Client: The target is the ribonuclease VapC from the Microgenomates group, possibly just one domain of it.

Target sequence: MFIPDTNILIYAFEGKEPFASLLVEWTKKKTLALSVIAVAEFMVGATDEEIERLGILVESVEVYKIDYEIGKLAAMYRREFLRKKKKAFLLDCMLAATAKVHNLTLVTVNKADFPMKDIKILEP

Starting design: MKEKHRRILRRALRRLIEAAKKVGDEELVEEAEEALDEVDSKDSEEMAELVFQIDMGGARVAKEMQQ

Predicted structure:
Amino acid sequence: MFIPDTNILIYAFEGKEPFASLLVEWTKKKTLALSVIAVAEFMVGATDEEIERLGILVESVEVYKIDYEIGKLAAMYRREFLRKKKKAFLLDCMLAATAKVHNLTLVTVNKADFPMKDIKILEP
Amino acid sequence: MKEKHRRILRRALRRLIEAAKKVGDEELVEEAEEALDEVDSKDSEEMAELVFQIDMGGARVAKEMQQ
Repeated sequence: MFIPDTNILIYAFEGKEPFASLLVEWTKKKTLALSVIAVAEFMVGATDEEIERLGILVESVEVYKIDYEIGKLAAMYRREFLRKKKKAFLLDCMLAATAKVHNLTLVTVNKADFPMKDIKILEP
Repeated sequence: MKEKHRRILRRALRRLIEAAKKVGDEELVEEAEEALDEVDSKDSEEMAELVFQIDMGGARVAKEMQQ
């Protein structure tokens, strides 16, 4: 199962390749998952029309929420990276923790934002 | 819920068809018209796939308008 970061969602909704075609394929194969964090971050900048179309997508795919287990792991990622002077924002750590807990492949165009060694990452 | 989603998709497809006609992309017009005719028969997953296909069409038209 694949879980995209916010930028992948933005590019797909812009119709940008290969992101739009990948999300079509993952939707068709039922291998697309979303994080509520990435959905919220996307909606902040989205047009009303994009939000309406996103509503169609979220009815057919798994949307993962942030619970205490994921929040705790995200905090541990953030604390570790602060000690190592690595830039990993808390929202990115929450997305990575979601991928870890649910054994998902995180999809990003910027692997450097996710310095975790214990998650699977796809850079399209 | 499905009927609301079908209305959203029909509106988006009609806009895409209109835009494709303005740039003279006859192939995209034909594809979008076929998708519009089939909206009522699509299930939830097929409707979700169409979301991204519409976005791809919009990007194609935007590029054609700039050239």

How does this 67-residue minibinder sit?

Consultant: The structures and binding effects here all come from computation, not measurement. Binder helices 1 and 3 rest against a largely helical surface. On helix 3, F52 nestles among target A12, F13, L23, V24 and L57, while V51 meets target F13, R53 and I56. On helix 1, H5, I8 and L9 gather around target I56. Salt bridges join binder R15 to target E49 and binder D55 to target R53. Each step is compared with the parent, the best design so far.

Client: What does I8F do in helix 1?

Consultant: It is predicted to be harmful. The parent's isoleucine lies against target E52 and I56, but with phenylalanine the binder cannot be placed reliably. The ring may be too bulky for that space.

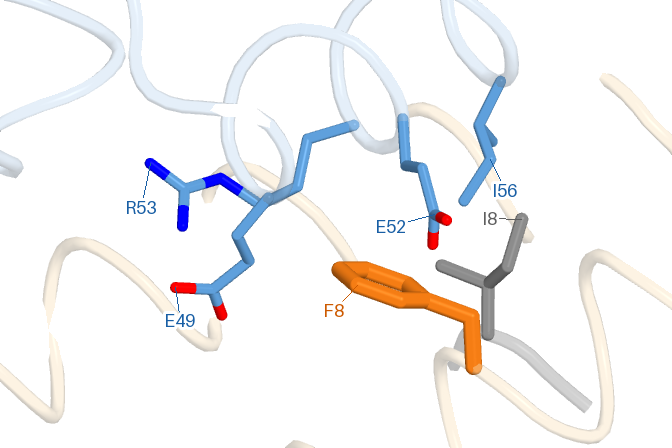
I8F near target E52 and I56, with the old side chain gray, the new one orange and target residues blue. These views use one predicted model apiece and draw its polar contacts as dashes; the description keeps to bonds found in a majority of the models.

Client: And M56H, in helix 3?

Consultant: Predicted binding is weaker. Methionine reaches target A20, whereas histidine leaves the binding arrangement uncertain. A flexible, nonpolar chain probably suits that spot better than a polar ring.

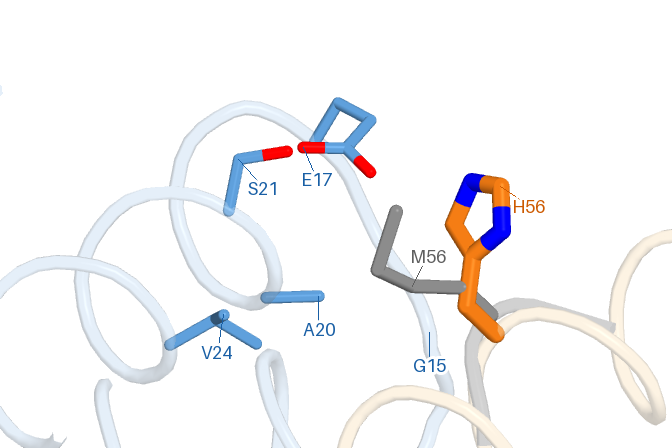
M56H with target G15, E17 and A20.

Client: How about its neighbor, D55Y?

Consultant: That comes out behind in the prediction. Aspartate touches target F13 and pairs with target R53, and the tyrosine variant has no dependable placement. It changes both charge and size, and crowding is a plausible cause.

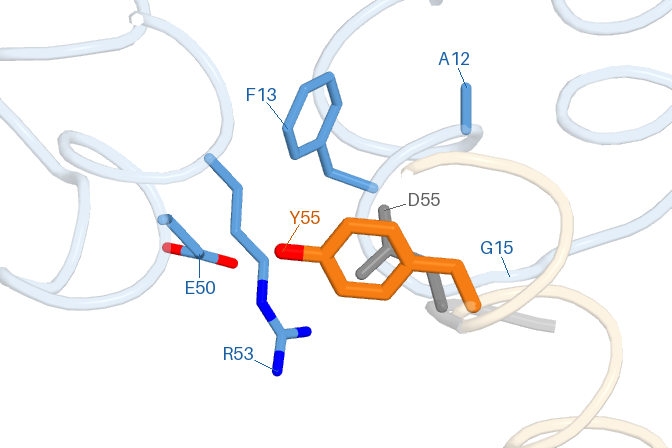
D55Y with target F13, E50 and R53.

Client: What about E45T, earlier in helix 3?

Consultant: It is predicted to be helpful. Glutamate simply leans on target K30. Threonine hydrogen-bonds to that lysine and touches target T27, while binder E49 gains contact with target V24. A short side chain with both a hydroxyl and a methyl seems to fit this partly polar edge. E45T enters the parent.

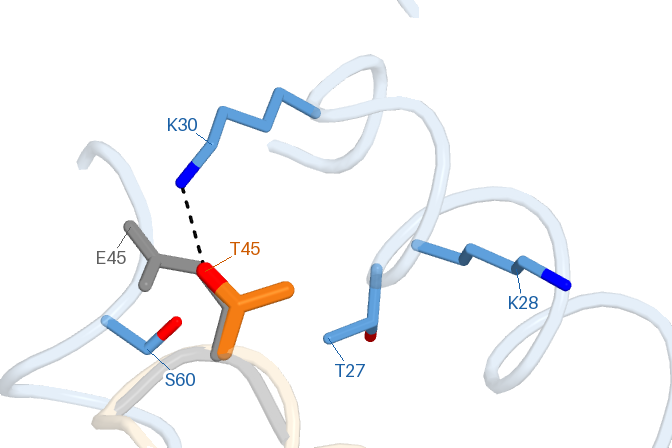
E45T with target T27, K28 and K30.

Client: What happens with V51A?

Consultant: Predicted binding is much weaker. Valine sits mid-interface against target F13, R53 and I56, and with alanine no trustworthy complex emerges. Losing two methyl groups may remove packing that this parent relies on.

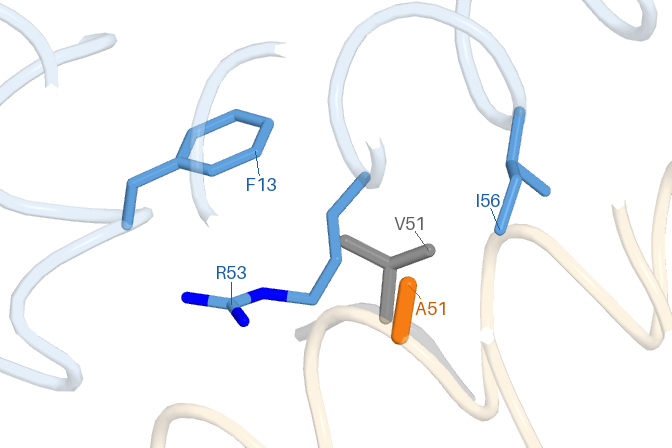
V51A with target F13, R53 and I56.

Client: And V51F?

Consultant: It falls far behind in the prediction. Valine's contacts again give way to an uncertain placement. Phenylalanine is hydrophobic too, so the likely problem is fitting a ring between the helices.

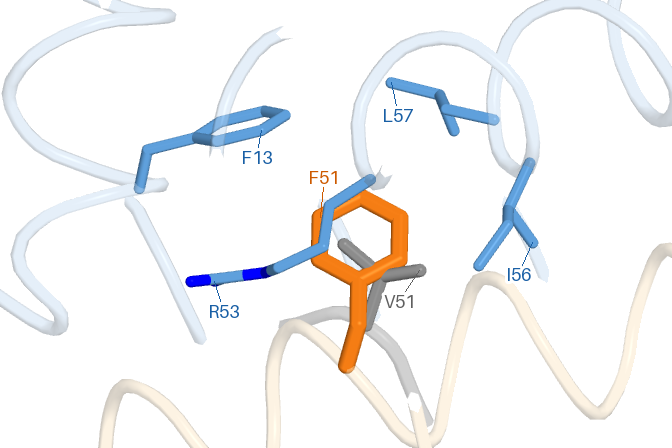
V51F with target F13, R53, I56 and L57.

Client: Back in helix 1, what does L9V do?

Consultant: The substitution is predicted to be harmful. Leucine rests on target I56, which the shorter valine only grazes. Reach appears to matter here, and valine is also less comfortable in a helix.

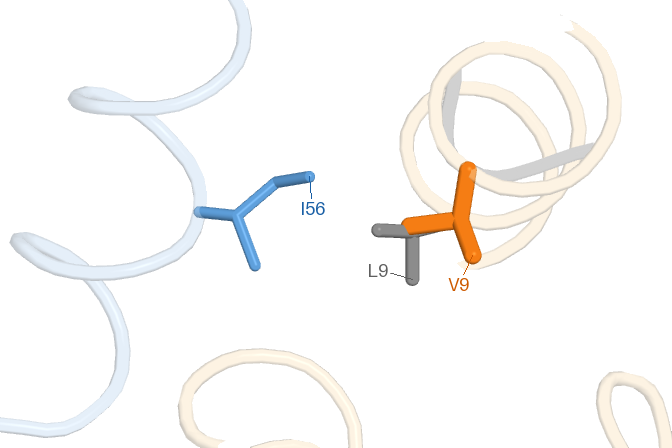
L9V with target I56.

Client: What about R15H+F52M, one on each contacting helix?

Consultant: The pair comes out behind in the prediction. Histidine drops arginine's salt bridge to target E49. Methionine keeps target F13, L23 and V24 and adds T27, but loses phenylalanine's contacts with target A12 and L57.

Elsewhere, binder I54 gains target R53 and binder M56 gains target G15. However, binder T45 loses its hold on target T27 and K30, binder E49 leaves target V24, and binder D55 nears the like-charged target E50. Poorer filling of the hydrophobic patch could contribute, but the substitutions cannot be judged separately.

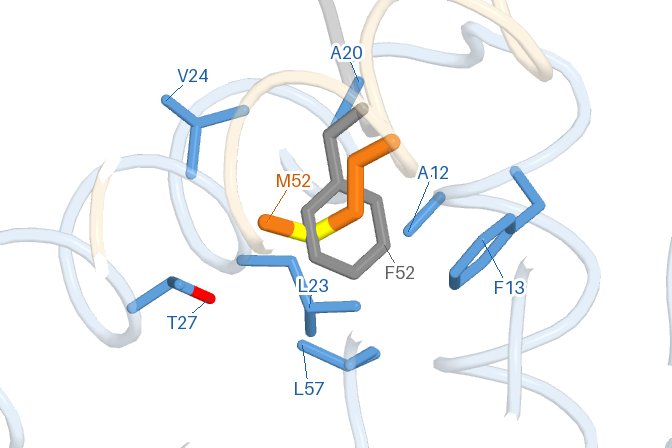
F52M with target A12, F13, L23, V24, T27 and L57.

Client: How does I8V fare?

Consultant: It is predicted to be harmless, with no real gain. Valine keeps isoleucine's contacts with target E52 and I56, so a compact branched side chain seems sufficient. The parent retains I8.

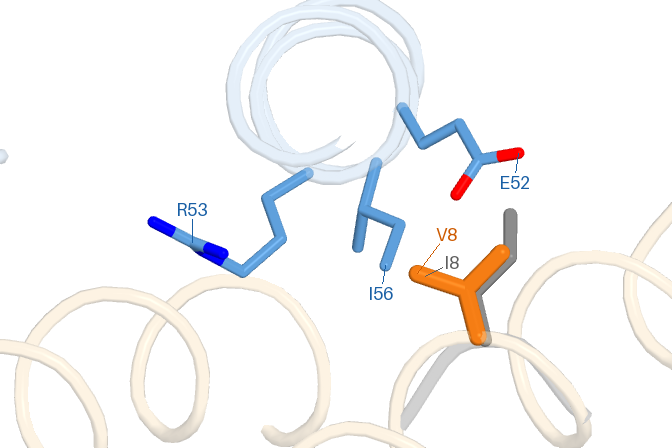
I8V with target E52 and I56.

Client: And R15Q+V51P?

Consultant: Predicted binding drops sharply. The parent has binder R15 paired with target E49 and binder V51 against target F13, R53 and I56, but the variant cannot be positioned with any certainty. Glutamine removes a charge, and proline may disrupt helix 3. Their separate effects are unknown.

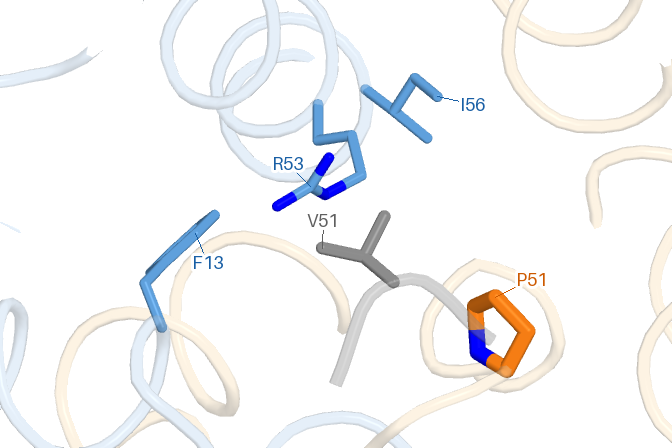
V51P, laid onto the earlier design's pose, with target F13, R53 and I56.

Client: What about S44A+D55A, both in helix 3?

Consultant: This step comes out far ahead in the prediction, and both substitutions are carried forward. At 44, alanine only brushes target S60, as serine does. At 55, it keeps target F13 but gives up the salt bridge to target R53. Binder R15 also loses its bridge to target E49, while the backbone of binder V51 gains a hydrogen bond to target R53.

Alanine favors helices, and removing aspartate may ease repulsion from target E50 or spare a charge from partial burial. These are inferences, and neither substitution can take the credit alone.

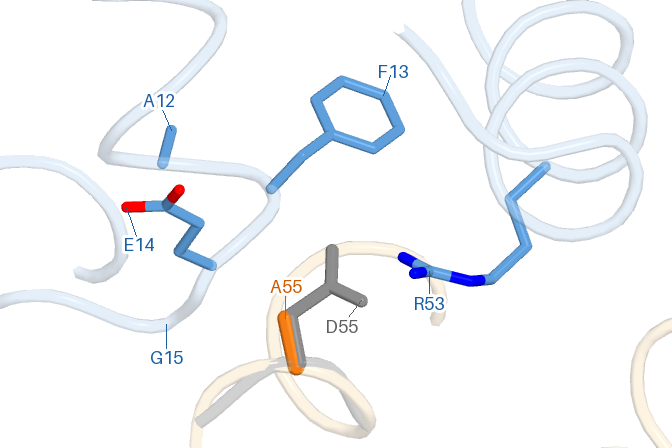
D55A with target F13, G15 and R53.

Client: What does L9M do to this parent?

Consultant: Predicted binding is weaker. Methionine touches target I56 just as leucine does, and binder K2 even gains a salt bridge to target E59. The contacts do not explain the decline.

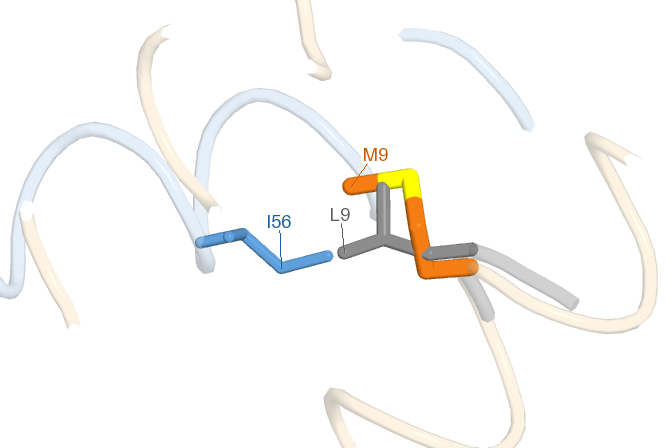
L9M with target I56.

Client: And M1S, at the binder's tip?

Consultant: The prediction is essentially unchanged. Methionine, in the terminal loop, only skims target E59, and serine makes no lasting contact. There seems to be little to lose here, and the parent keeps M1.

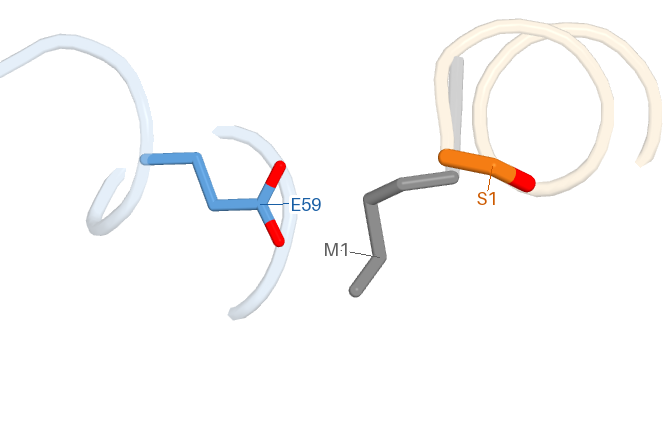
M1S with target E59.

Client: How about A12Q in binder helix 1?

Consultant: It is predicted to be helpful and joins the parent. Alanine hardly reaches target E49. Glutamine lies against target E49 and R53, and hydrogen-bonds to the target's E49 backbone, E52 and R53. Binder R15 regains its bridge to target E49, and binder I54 meets target R53. An amide both donates and accepts hydrogen bonds, which probably suits this patch of mixed charges.

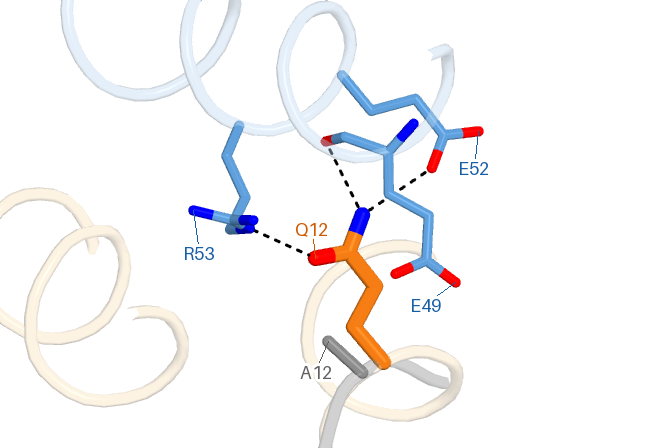
A12Q with target E49, E52 and R53.

Client: What happens with L9K?

Consultant: It is predicted to be very harmful. Leucine covers target I56, whereas lysine leaves the complex poorly defined. A charged group is likely a bad partner for that nonpolar side chain.

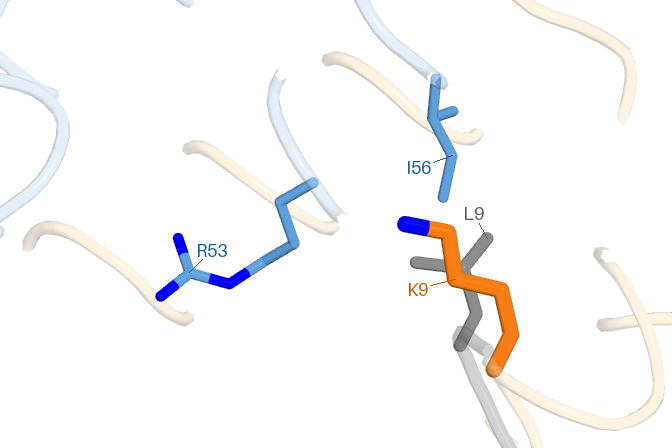
L9K, laid onto the earlier design's pose, with target R53 and I56.

Client: And A44P+M56F?

Consultant: Together they come out behind in the prediction. Proline gains a backbone hydrogen bond to target S60, which alanine only brushes. Phenylalanine keeps methionine's contact with target A20 but trades target G15 for E17. Binder E49 also slips away from target V24 and T27. Either substitution could be shifting helix 3, although a poor fit for rings at 56 would agree with M56H.

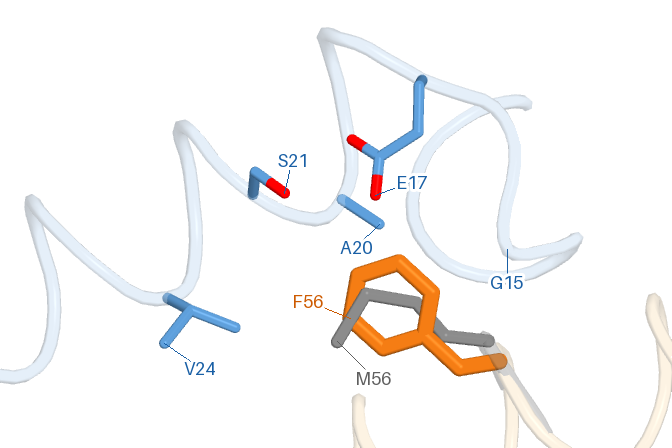
M56F with target G15, E17 and A20.

Client: What about E38D+V51A?

Consultant: Predicted binding is about the same, so the parent stays. Position 38, in helix 2, has no stable target contact with either acid. Alanine at 51 still touches target R53, but loses the backbone hydrogen bond to it and the contacts with target F13 and I56. Binder E49 loses target T27.

The contacts do not explain why V51A is tolerated now after its large earlier cost. The parent's newer substitutions may compensate, though E38D could also play a part.

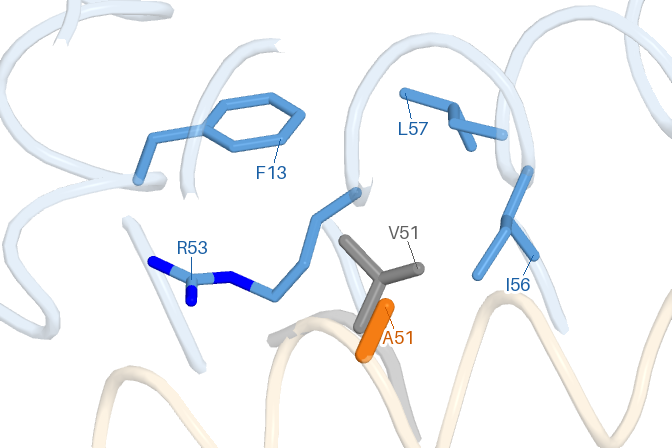
V51A with target F13, R53 and I56.

Client: How does I54L+A55V do in helix 3?

Consultant: The combination is predicted to be harmful. Leucine touches target R53 as isoleucine does, and valine adds target R53 to alanine's contact with target F13. But binder V51 loses its backbone hydrogen bond to target R53, and binder E49 loses target V24 and T27. Extra bulk at 55 may nudge the helix away, though I54L could contribute.

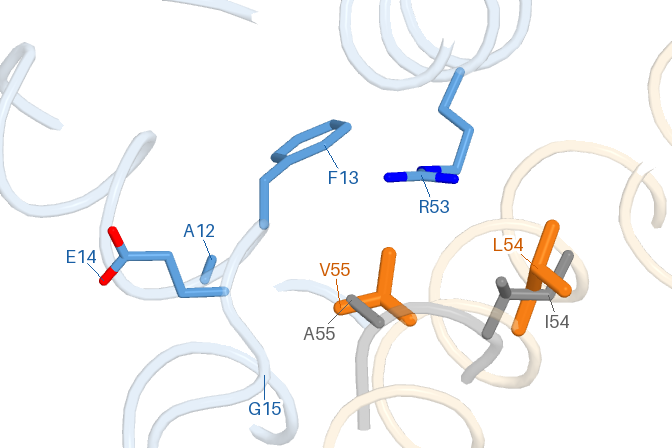
I54L+A55V with target F13, G15 and R53.

Client: And A55H?

Consultant: Predicted binding is weaker. Where alanine meets just target F13, histidine also reaches target F42, E50 and R53, hydrogen-bonding to the latter two. Binder H5 gains a hydrogen bond to target E59, binder T45 touches target K28, and binder M56 bonds backbone to backbone with target F13.

Meanwhile, binder V51 loses target F13, and binder E49 loses target V24 and T27. The ring seems to win its contacts at the expense of the helix's existing fit.

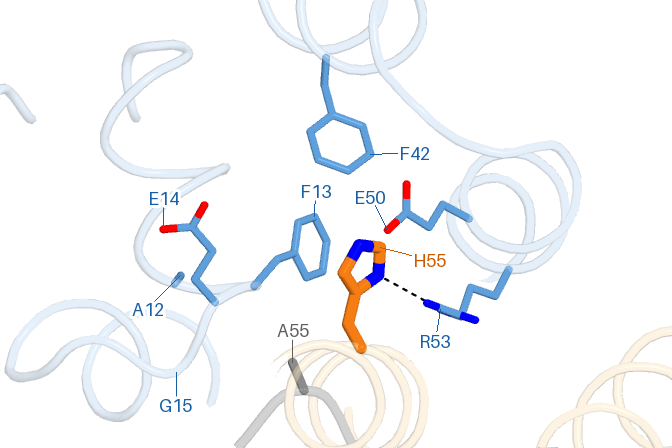
A55H with target F13, F42, E50 and R53.

Client: Which design is best overall?

Consultant: The one carrying A12Q+S44A+E45T+D55A. It comes out far ahead of the start in the prediction, and its interface is modelled with confidence.

Final design: MKEKHRRILRRQLRRLIEAAKKVGDEELVEEAEEALDEVDSKDATEMAELVFQIAMGGARVAKEMQQ

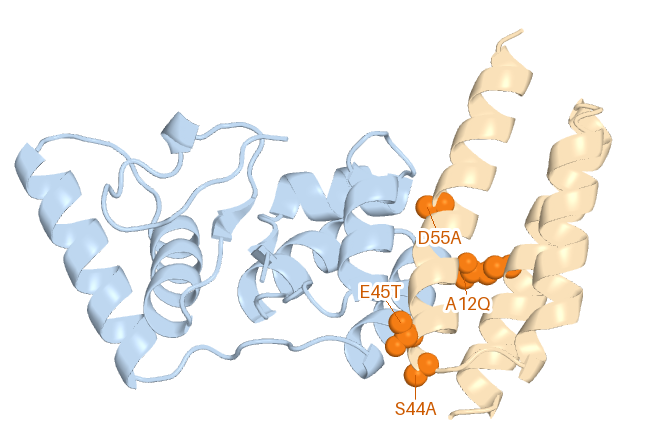
The whole final complex, with the target pale blue, the binder pale orange and side chains that differ from the start as orange spheres.

Client: So what does this target want from a binder?

Consultant: The predictions favor a closely fitted hydrophobic center with polar edges. On helix 3, binder F52 fills the patch around target F13, L23, V24 and L57, though it is never changed alone. Valine is the safest choice at 51, where alanine's tolerance depends on context. Alanine at 55 and flexible methionine at 56 complete that face. On helix 1, target I56 is best served by leucine at binder position 9 and isoleucine or valine at 8.

At the edges, the predictions favor binder Q12 among target E49, E52 and R53, and binder T45 beside target K30. Binder R15 and R11 form salt bridges to target E49 and E52 respectively, although the large gain with S44A+D55A suggests that individual bridges can be expendable.

They argue against rings at binder positions 8, 51, 55 and 56, and against shortening or charging position 9. Proline in helix 3 is suspect, though it appears only in paired substitutions. Above all, they favor added contacts that leave the existing packing intact.